# Tuning an antibody Fv against an Actinomycetota RNA-binding protein

Our target was an RNA-binding protein from Actinomycetota: MCEAVVFLNRGGELERIMDDVVELKPEGDKLLLVDVFGEQKLVSARISEVELMDHRVVLSETGEG

Our starting binder was this antibody Fv: VH: EVQLVESGGSVVQPGRALRLSCAASGITSRDPGLYWVRQAPGKGLEWLGVIHLARGDTYYADSVKGRFTISRDNSKNTLYLQMNSLRIEDTAVYYCAKAPVIDPDSGDVDTVWGQGTTVTVSS VL: QSVLTQPRSVSGSPGQSVTISCTGTSSDVGYYNSVSWYQQHPGKAPKFMIYDVSKRPSGVPDRFSGSKSGNTASLIISGLQAEDEADYYCSSLGESYNRVFGGGTQLTVL

Predicted starting complex, target first:
């Protein structure tokens, strides 16, 4: 299984924002997150860490996009 | 302006098969997941499974795994639910639905459901 | 297939608050952030009311709120209005790539 849990880092605090994520795609100034069910979130963030063996991605807020 | 229209519901005998269709219009590159949900008379919603449109991956609820198959045509405009070995307890209204698209910044949530097609399994 | 446990019915008077519970397991409600609530009026498709336990889509009144503790999610409706009379379903991601719904709760406003 290749899906990941995605966290958003807000000033040092991690918020778990999406489970079972299989795609992260740029969408303008945002990232589009897509889970195995095709549910999507459009977030103002950039990727800061990808931990493939832990199935974990950490995003950081981009202030205003 | 995604629209979903289910069809193919009918009255069938137990043990038979039936294929439902979901005609999708207005699907964009952002709408990669469609799923089937059913609602038996007087009962709650039951999720059945999903297809990821771009990847083609499918996942199923344990209750229908091995009996139901989700597929799509080559144009990706029609989603199918193939139901085999039908049982009386499969009697329900069957909906297709688009997975939600959520923008947490604005609070906008884009969801779409079809109006449903009715399957009755009886002898 | 597992079904999340909801009370069959709840009731309240206009202006009161009610809570609808949704109990799952440590493998669904207790584990996942993706816990949602839907409102369904008769003959209508379900309407998305709460996502990610507690977040409201734009256009959903702030008298609807959600929370969870352990394996139980709660939908709280304050300031009840007549139009809140409907069926309410919770939903969670589940183990083995399932999405699990609750059995539904009929809310009566009297």
């Amino acid at each position: 299984m290749c899906e990941a849990v995605v966290f958003l880092n807000r000033g040092g605090e991690l918020e778990r924002i999406m489970d079972d994520v299989v795609e992260l795609k740029p969408e303008g100034d945002k990232l589009l997150l897509v889970d195995v069910f095709g549910e999507q979130k459009l977030v103002s963030a950039r990727i800061s860490e990808v931990e493939l063996m832990d199935h974990r991605v950490v995003l950081s807020e981009t202030g205003e996009g | 302006e995604v629209q979903l229209v289910e069809s193919g519901g009918s009255v069938v005998q137990p043990g038979r098969a039936l294929r439902l269709s979901c005609a999708a219009s207005g699907i964009t590159s952002r709408d990669p997941g469609l799923y089937w949900v059913r609602q038996a008379p007087g009962k709650g919603l039951e999720w059945l499974g999903v297809i990821h449109l771009a990847r083609g991956d499918t996942y199923y609820a344990d209750s229908v795994k091995g009996r139901f198959t989700i597929s799509r045509d080559n144009s990706k405009n029609t989603l199918y639910l193939q139901m085999n070995s039908l049982r009386i307890e499969d009697t329900a209204v069957y909906y297709c639905a688009k997975a939600p698209v959520i923008d947490p910044d604005s609070g906008d949530v884009d969801t779409v459901w079809g109006q449903g097609t009715t399957v009755t399994v009886s002898s | 297939q597992s079904v999340l446990t909801q009370p069959r019915s709840v009731s309240g008077s206009p202006g009161q608050s009610v809570t609808i519970s949704c109990t799952g397991t440590s493998s669904d409600v207790g584990y996942y952030n993706s816990v949602s609530w839907y409102q369904q009026h008769p003959g209508k498709a379900p309407k998305f009311m709460i996502y990610d336990v507690s977040k409201r889509p734009s256009g959903v009144p702030d008298r609807f709120s959600g929370s969870k503790s352990g394996n139980t999610a709660s939908l709280i409706i304050s300031g009840l209005q007549a139009e809140d009379e409907a069926d309410y379903y919770c939903s969670s991601l589940g183990e083995s790539y399932n999405r699990v719904f609750g059995g539904g709760t009929q809310l009566t406003v009297l």

The site centred on the target's Val36–Phe37 loop and the strand from Gly38 to Val43. CDR-H3 paired with that strand through backbone hydrogen bonds, side chains from VH and VL surrounded target Phe37, and VL formed salt bridges to target Glu15, Glu39 and Lys41. Numbering runs sequentially along each chain, following no antibody scheme.

Every structure and outcome here was computed, with no experiment behind it. A script chose the mutations and applied them to the best design so far, which I'll call the template.

## 1. VL leucine 93 to tryptophan

In terms of predicted binding, changing VL leucine 93 to tryptophan left the mutant on par with the template, which stayed. Both side chains rested against target Phe37, so this CDR-L3 position apparently had room for a large ring but gained nothing from it.

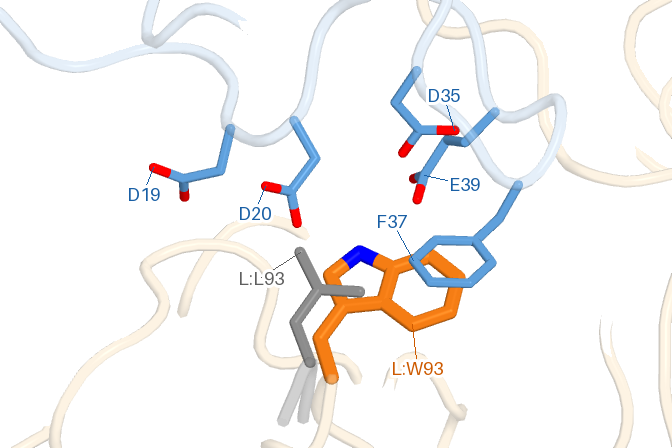
VL leucine 93 (gray) to tryptophan (orange), with target Asp35, Phe37 and Glu39 in blue. Throughout, dashed lines are the polar contacts of just the one model drawn; a bond that most other predictions lack is treated as absent in the text.

## 2. VH glycine 33 to serine and proline 100 to phenylalanine

Together, these substitutions reduced predicted affinity and were dropped. VH Ser33 pressed against target Gly38, which the glycine had only grazed. VH Phe100 kept the proline's contact with target Glu39 and its backbone bond to Gln40. Added bulk near the target's backbone may have been unwelcome, but we couldn't assign the loss to either mutation.

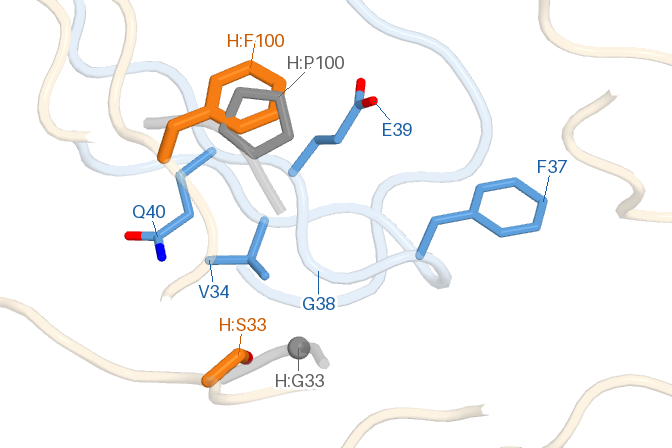
VH glycine 33 to serine and proline 100 to phenylalanine, with target Phe37 through Gln40.

## 3. VL tyrosine 31 to proline and arginine 99 to tyrosine

This mutant's modelled grip loosened, and the template stood. The VL Tyr31 backbone had hydrogen-bonded to target Arg16, while VL Arg99 had paired with target Glu39. Proline restricts a backbone and tyrosine lacks arginine's charge, so either could have mattered. The mutant couldn't be placed reliably on the target, leaving its contacts unknown.

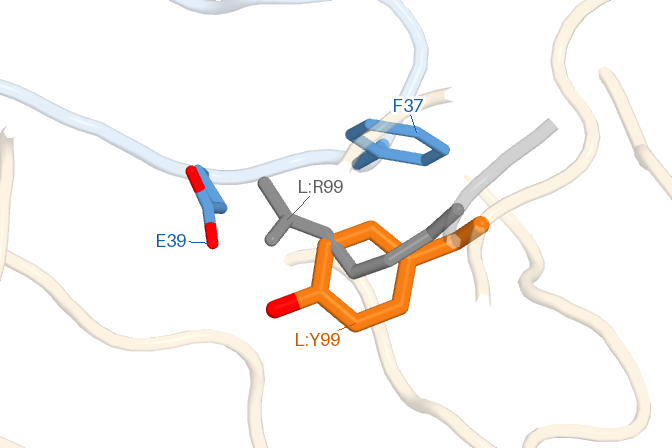
VL arginine 99 to tyrosine, with target Phe37 and Glu39.

## 4. VH aspartate 31 to glutamate and VL asparagine 98 to glutamine

With these mutations made, binding was expected to be better, and we had a new template. Each added a methylene, yet VH residue 31 still only brushed target Gln40, as VL residue 98 did target Phe37.

Elsewhere, VH His52 gained a hydrogen bond to the backbone of target Asp35, and VL Asp52 no longer sat close to the like-charged target Glu39. Those indirect shifts may explain the gain, though neither mutation could be credited alone.

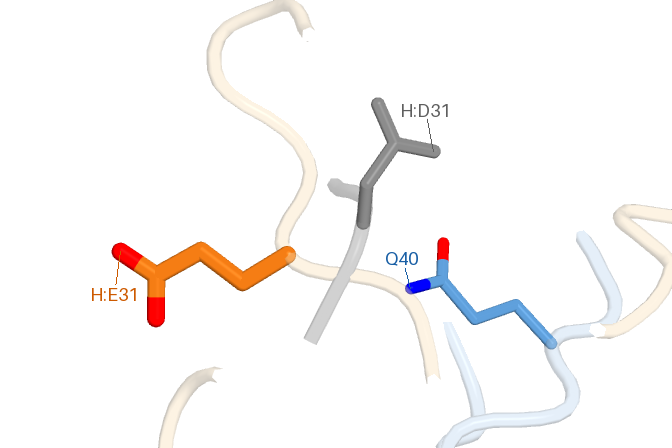
VH aspartate 31 to glutamate, with target Gln40.

## 5. VH alanine 99 to leucine

This change seemed to hurt predicted binding badly and was discarded. VH Ala99, at the base of CDR-H3, had nestled against target Glu39. With leucine, no trustworthy complex emerged. My inference is that the space was too tight for a larger, branched side chain.

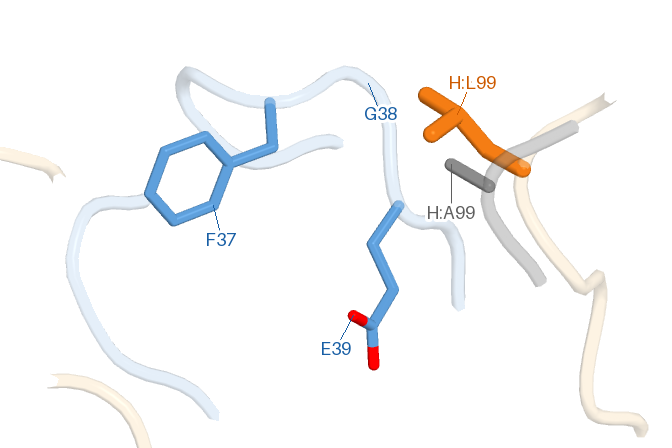
VH alanine 99 to leucine, laid onto the template's pose, with target Phe37, Gly38 and Glu39.

## 6. VL tyrosine 32 to tryptophan

For modelled binding, tryptophan here made the mutant inferior to the template, so tyrosine remained. The larger CDR-L1 ring kept contact with target Asp19 and reached Asp20, but VH Tyr59 came off target Val36. Perhaps extra aromatic surface against acidic residues was a poor trade for that hydrophobic contact.

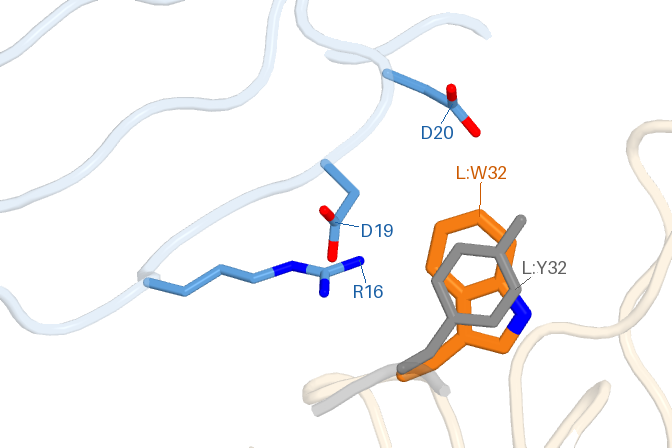
VL tyrosine 32 to tryptophan, with target Arg16, Asp19 and Asp20.

## 7. VH proline 100 to threonine and isoleucine 102 to valine

These substitutions were neutral for predicted affinity and weren't kept. VH Thr100 hydrogen-bonded to target Glu39, where proline had simply packed, and the shorter VH Val102 lost contact with target Lys41. The backbone pairing with target Gln40 and Leu42 survived.

Farther off, VH Tyr35 and Tyr59 met target Phe37, and VL Tyr31 gained a bond to target Arg16, while VL Arg99 lost its salt bridge. Gains and losses plausibly cancelled.

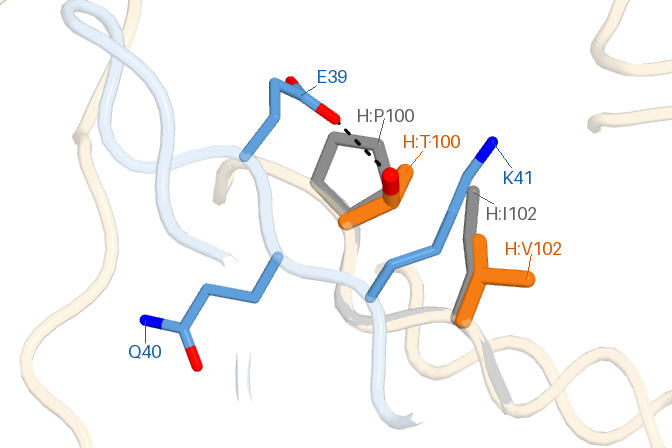
VH proline 100 to threonine and isoleucine 102 to valine, with target Glu39, Gln40 and Lys41.

## 8. VH glutamate 31 to aspartate and histidine 52 to asparagine

The computed grip tightened, and this mutant became the template. VH residue 31, back to its original aspartate, still only skimmed target Gln40. VH Asn52 kept histidine's bond to the target's Asp35 backbone, added one to the Val36 backbone, and exchanged packing against Val36 and Gly38 for Phe37.

VH Tyr59 also reached target Phe37, although VL Asn33 lost a bond to target Arg16. A closer fit around the target's loop seemed the likely reason, but the mutations weren't tested separately.

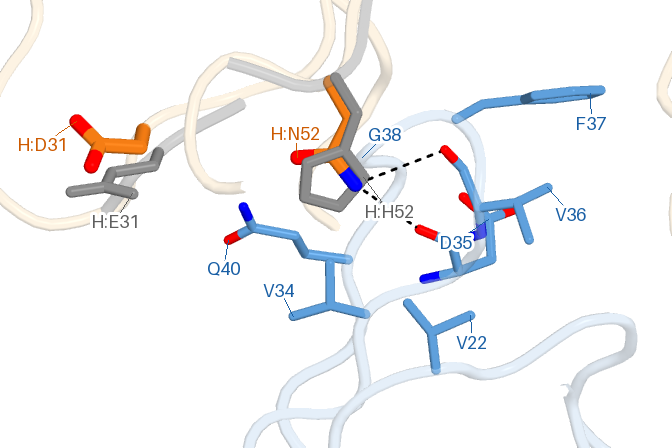
VH glutamate 31 to aspartate and histidine 52 to asparagine, with target Asp35 through Gly38 and Gln40.

## 9. VH proline 104 to isoleucine

This change appeared to help predicted binding and was carried forward. The CDR-H3 proline had hardly reached target Leu42. Isoleucine made a backbone hydrogen bond with that residue and settled against target Ile17, Lys41 and Val43. Next door, VH Asp105 gained contacts with target Val43 and Ser44.

Why might that work? Proline has no amide hydrogen to donate, whereas isoleucine has one and favors strands. It probably extended the strand pairing while covering a hydrophobic patch.

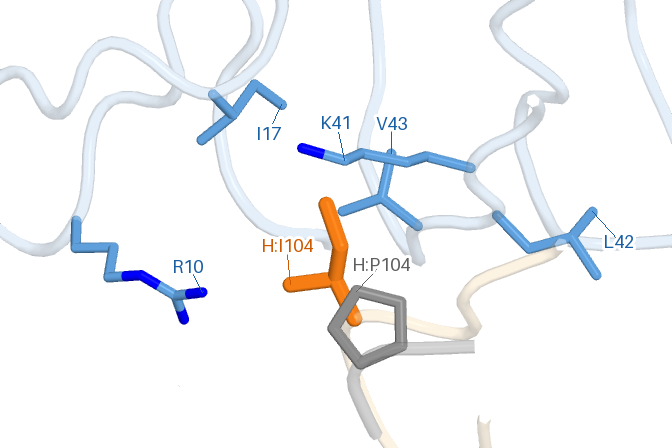
VH proline 104 to isoleucine, with target Ile17, Lys41, Leu42 and Val43.

## 10. VH tyrosine 35 to lysine

With lysine here, binding was expected to be comparable, and the template didn't change. VH Tyr35 had lain at the fringe of target Phe37 and Glu39. You might imagine lysine pairing with that glutamate, but it found no lasting partner on the target. VH Asn52 also slipped off target Phe37, at no evident cost.

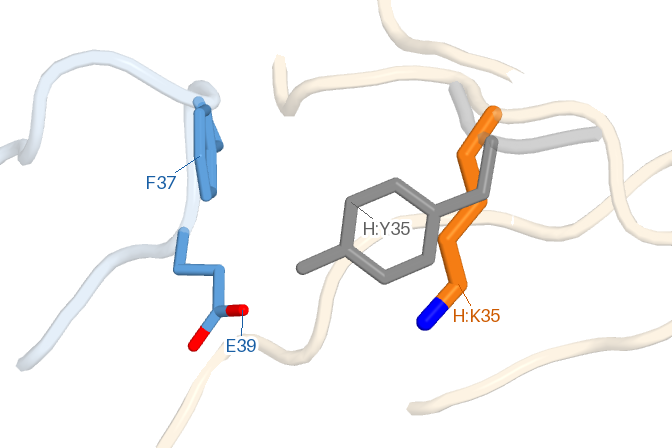
VH tyrosine 35 to lysine, with target Phe37 and Glu39.

## 11. VH isoleucine 104 to proline and VL glutamine 98 to asparagine

In predicted binding, these reversions made the mutant far inferior to the template, and both were rejected. VH Pro104 gave up isoleucine's packing and the backbone bond to target Leu42, and VH Asp105 lost its recent gains. VL residue 98 only grazed target Phe37 either way.

The contacts pointed to VH position 104. Still, this loss was larger than the gain from isoleucine alone, so VL Gln98 may have contributed indirectly.

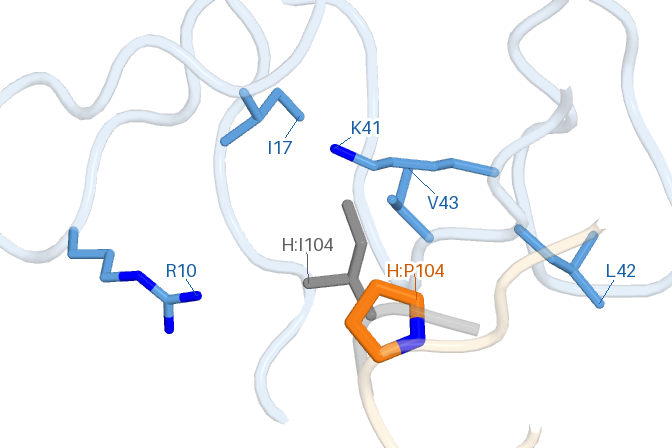
VH isoleucine 104 to proline, with target Ile17, Lys41, Leu42 and Val43.

## 12. VH glycine 33 to threonine

This substitution lowered computed affinity, so glycine stayed. In the template, VH Gly33 bonded backbone to backbone with target Gly38, and threonine used its side chain there instead. VH Val50 and Asn52 lost their hold on target Phe37, and the latter also lost its bond to target Val36.

New contacts, from VH Val101 to target Leu42 and VL Ser34 to target Glu39, evidently didn't compensate. Along with the earlier serine-containing mutant, this suggested that a side chain here crowded the target's loop.

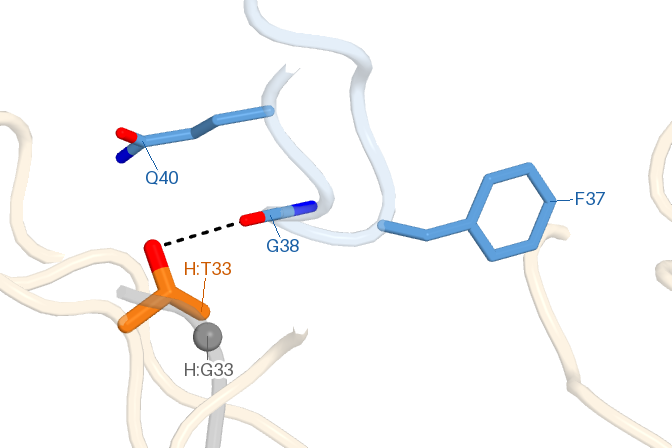
VH glycine 33 to threonine, with target Phe37, Gly38 and Gln40.

## 13. VH asparagine 52 to tyrosine

The modelled grip neither tightened nor loosened, and asparagine was retained. Tyrosine surrendered the contacts with target Val36 and Phe37, but hydrogen-bonded to target Glu23 and lay against Val34 and Gly38. VH Asp103 also met target Leu42. Apparently a different set of contacts could serve equally well.

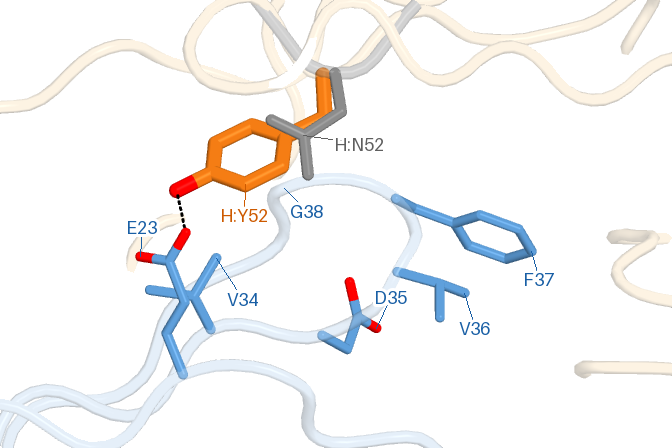
VH asparagine 52 to tyrosine, with target Glu23 and Val34 through Gly38.

## 14. VH arginine 55 to tyrosine

This change seemed to do nothing for predicted binding and wasn't adopted. The CDR-H2 arginine had leaned on target Val22, whereas tyrosine hydrogen-bonded to target Glu23. It looked like an even exchange at the rim of the site.

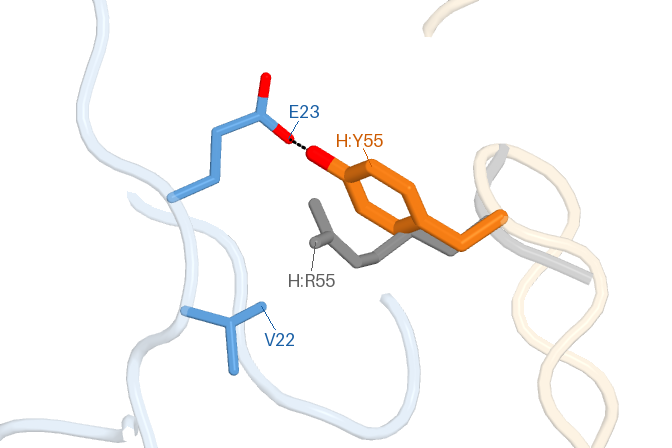
VH arginine 55 to tyrosine, with target Val22 and Glu23.

## 15. VH proline 32 to tyrosine

In computed binding, this mutant was level with the template, which again stayed. VH Pro32 had only faint contact with target Gly38 and Gln40. Tyrosine hydrogen-bonded to target Lys25 and covered Val34 and Gly38. The contacts alone didn't explain why this brought no benefit.

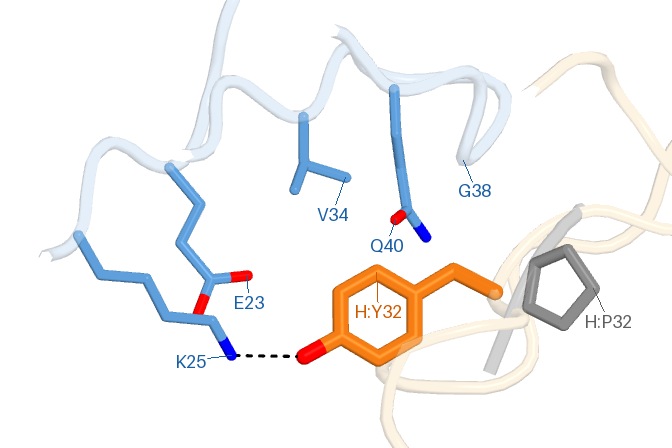
VH proline 32 to tyrosine, with target Lys25, Val34, Gly38 and Gln40.

## The final design and what the target wanted

The best design overall was the ninth mutant: VH: EVQLVESGGSVVQPGRALRLSCAASGITSRDPGLYWVRQAPGKGLEWLGVINLARGDTYYADSVKGRFTISRDNSKNTLYLQMNSLRIEDTAVYYCAKAPVIDIDSGDVDTVWGQGTTVTVSS VL: QSVLTQPRSVSGSPGQSVTISCTGTSSDVGYYNSVSWYQQHPGKAPKFMIYDVSKRPSGVPDRFSGSKSGNTASLIISGLQAEDEADYYCSSLGESYQRVFGGGTQLTVL

It carried VH histidine 52 to asparagine, VH proline 104 to isoleucine and VL asparagine 98 to glutamine. Its predicted binding was far better than at the start, and its interface was modelled with confidence.

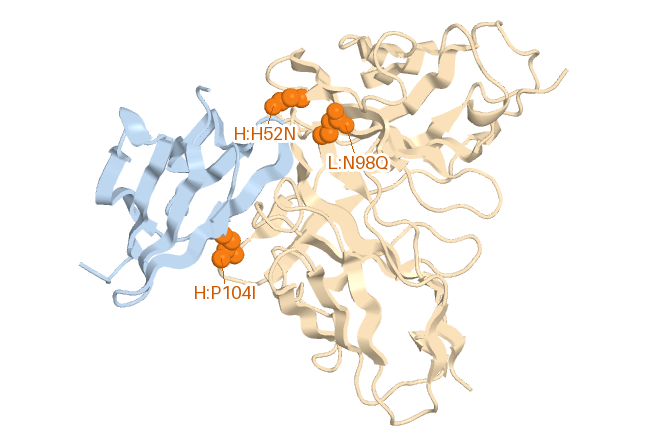
The final complex, with the target pale blue, the binder pale orange and side chains that differ from the start as orange spheres.

So what should you take home? The predictions favored a CDR-H3 that paired with target Gln40 and Leu42 through the backbones of VH residues 100, 102 and 104. The clearest single gain came at VH 104, from a hydrophobic residue with a free backbone amide, facing target Ile17 and Val43.

Around target Val36 and Phe37, the favored design placed nonpolar and aromatic side chains: VH Val50 and Tyr59, and VL Leu93 and Tyr97. At VH 52, asparagine and tyrosine both offered hydrogen bonds and did equally well. Complementary charges completed the site, with VH Asp103 and Asp105 at target Lys30, and VL Asp52, Lys55 and Arg99 at target Lys41, Glu15 and Glu39 respectively, though none was mutated alone.

The predictions also favored staying small at VH Gly33 and Ala99, keeping tyrosine over tryptophan at VL 32 and, less certainly, keeping glutamine at VL 98. Extra tyrosines reaching toward target Glu23 or Lys25 earned nothing. Above all, the changes to avoid were bulk beside target Gly38 and Glu39, and proline at VH 104.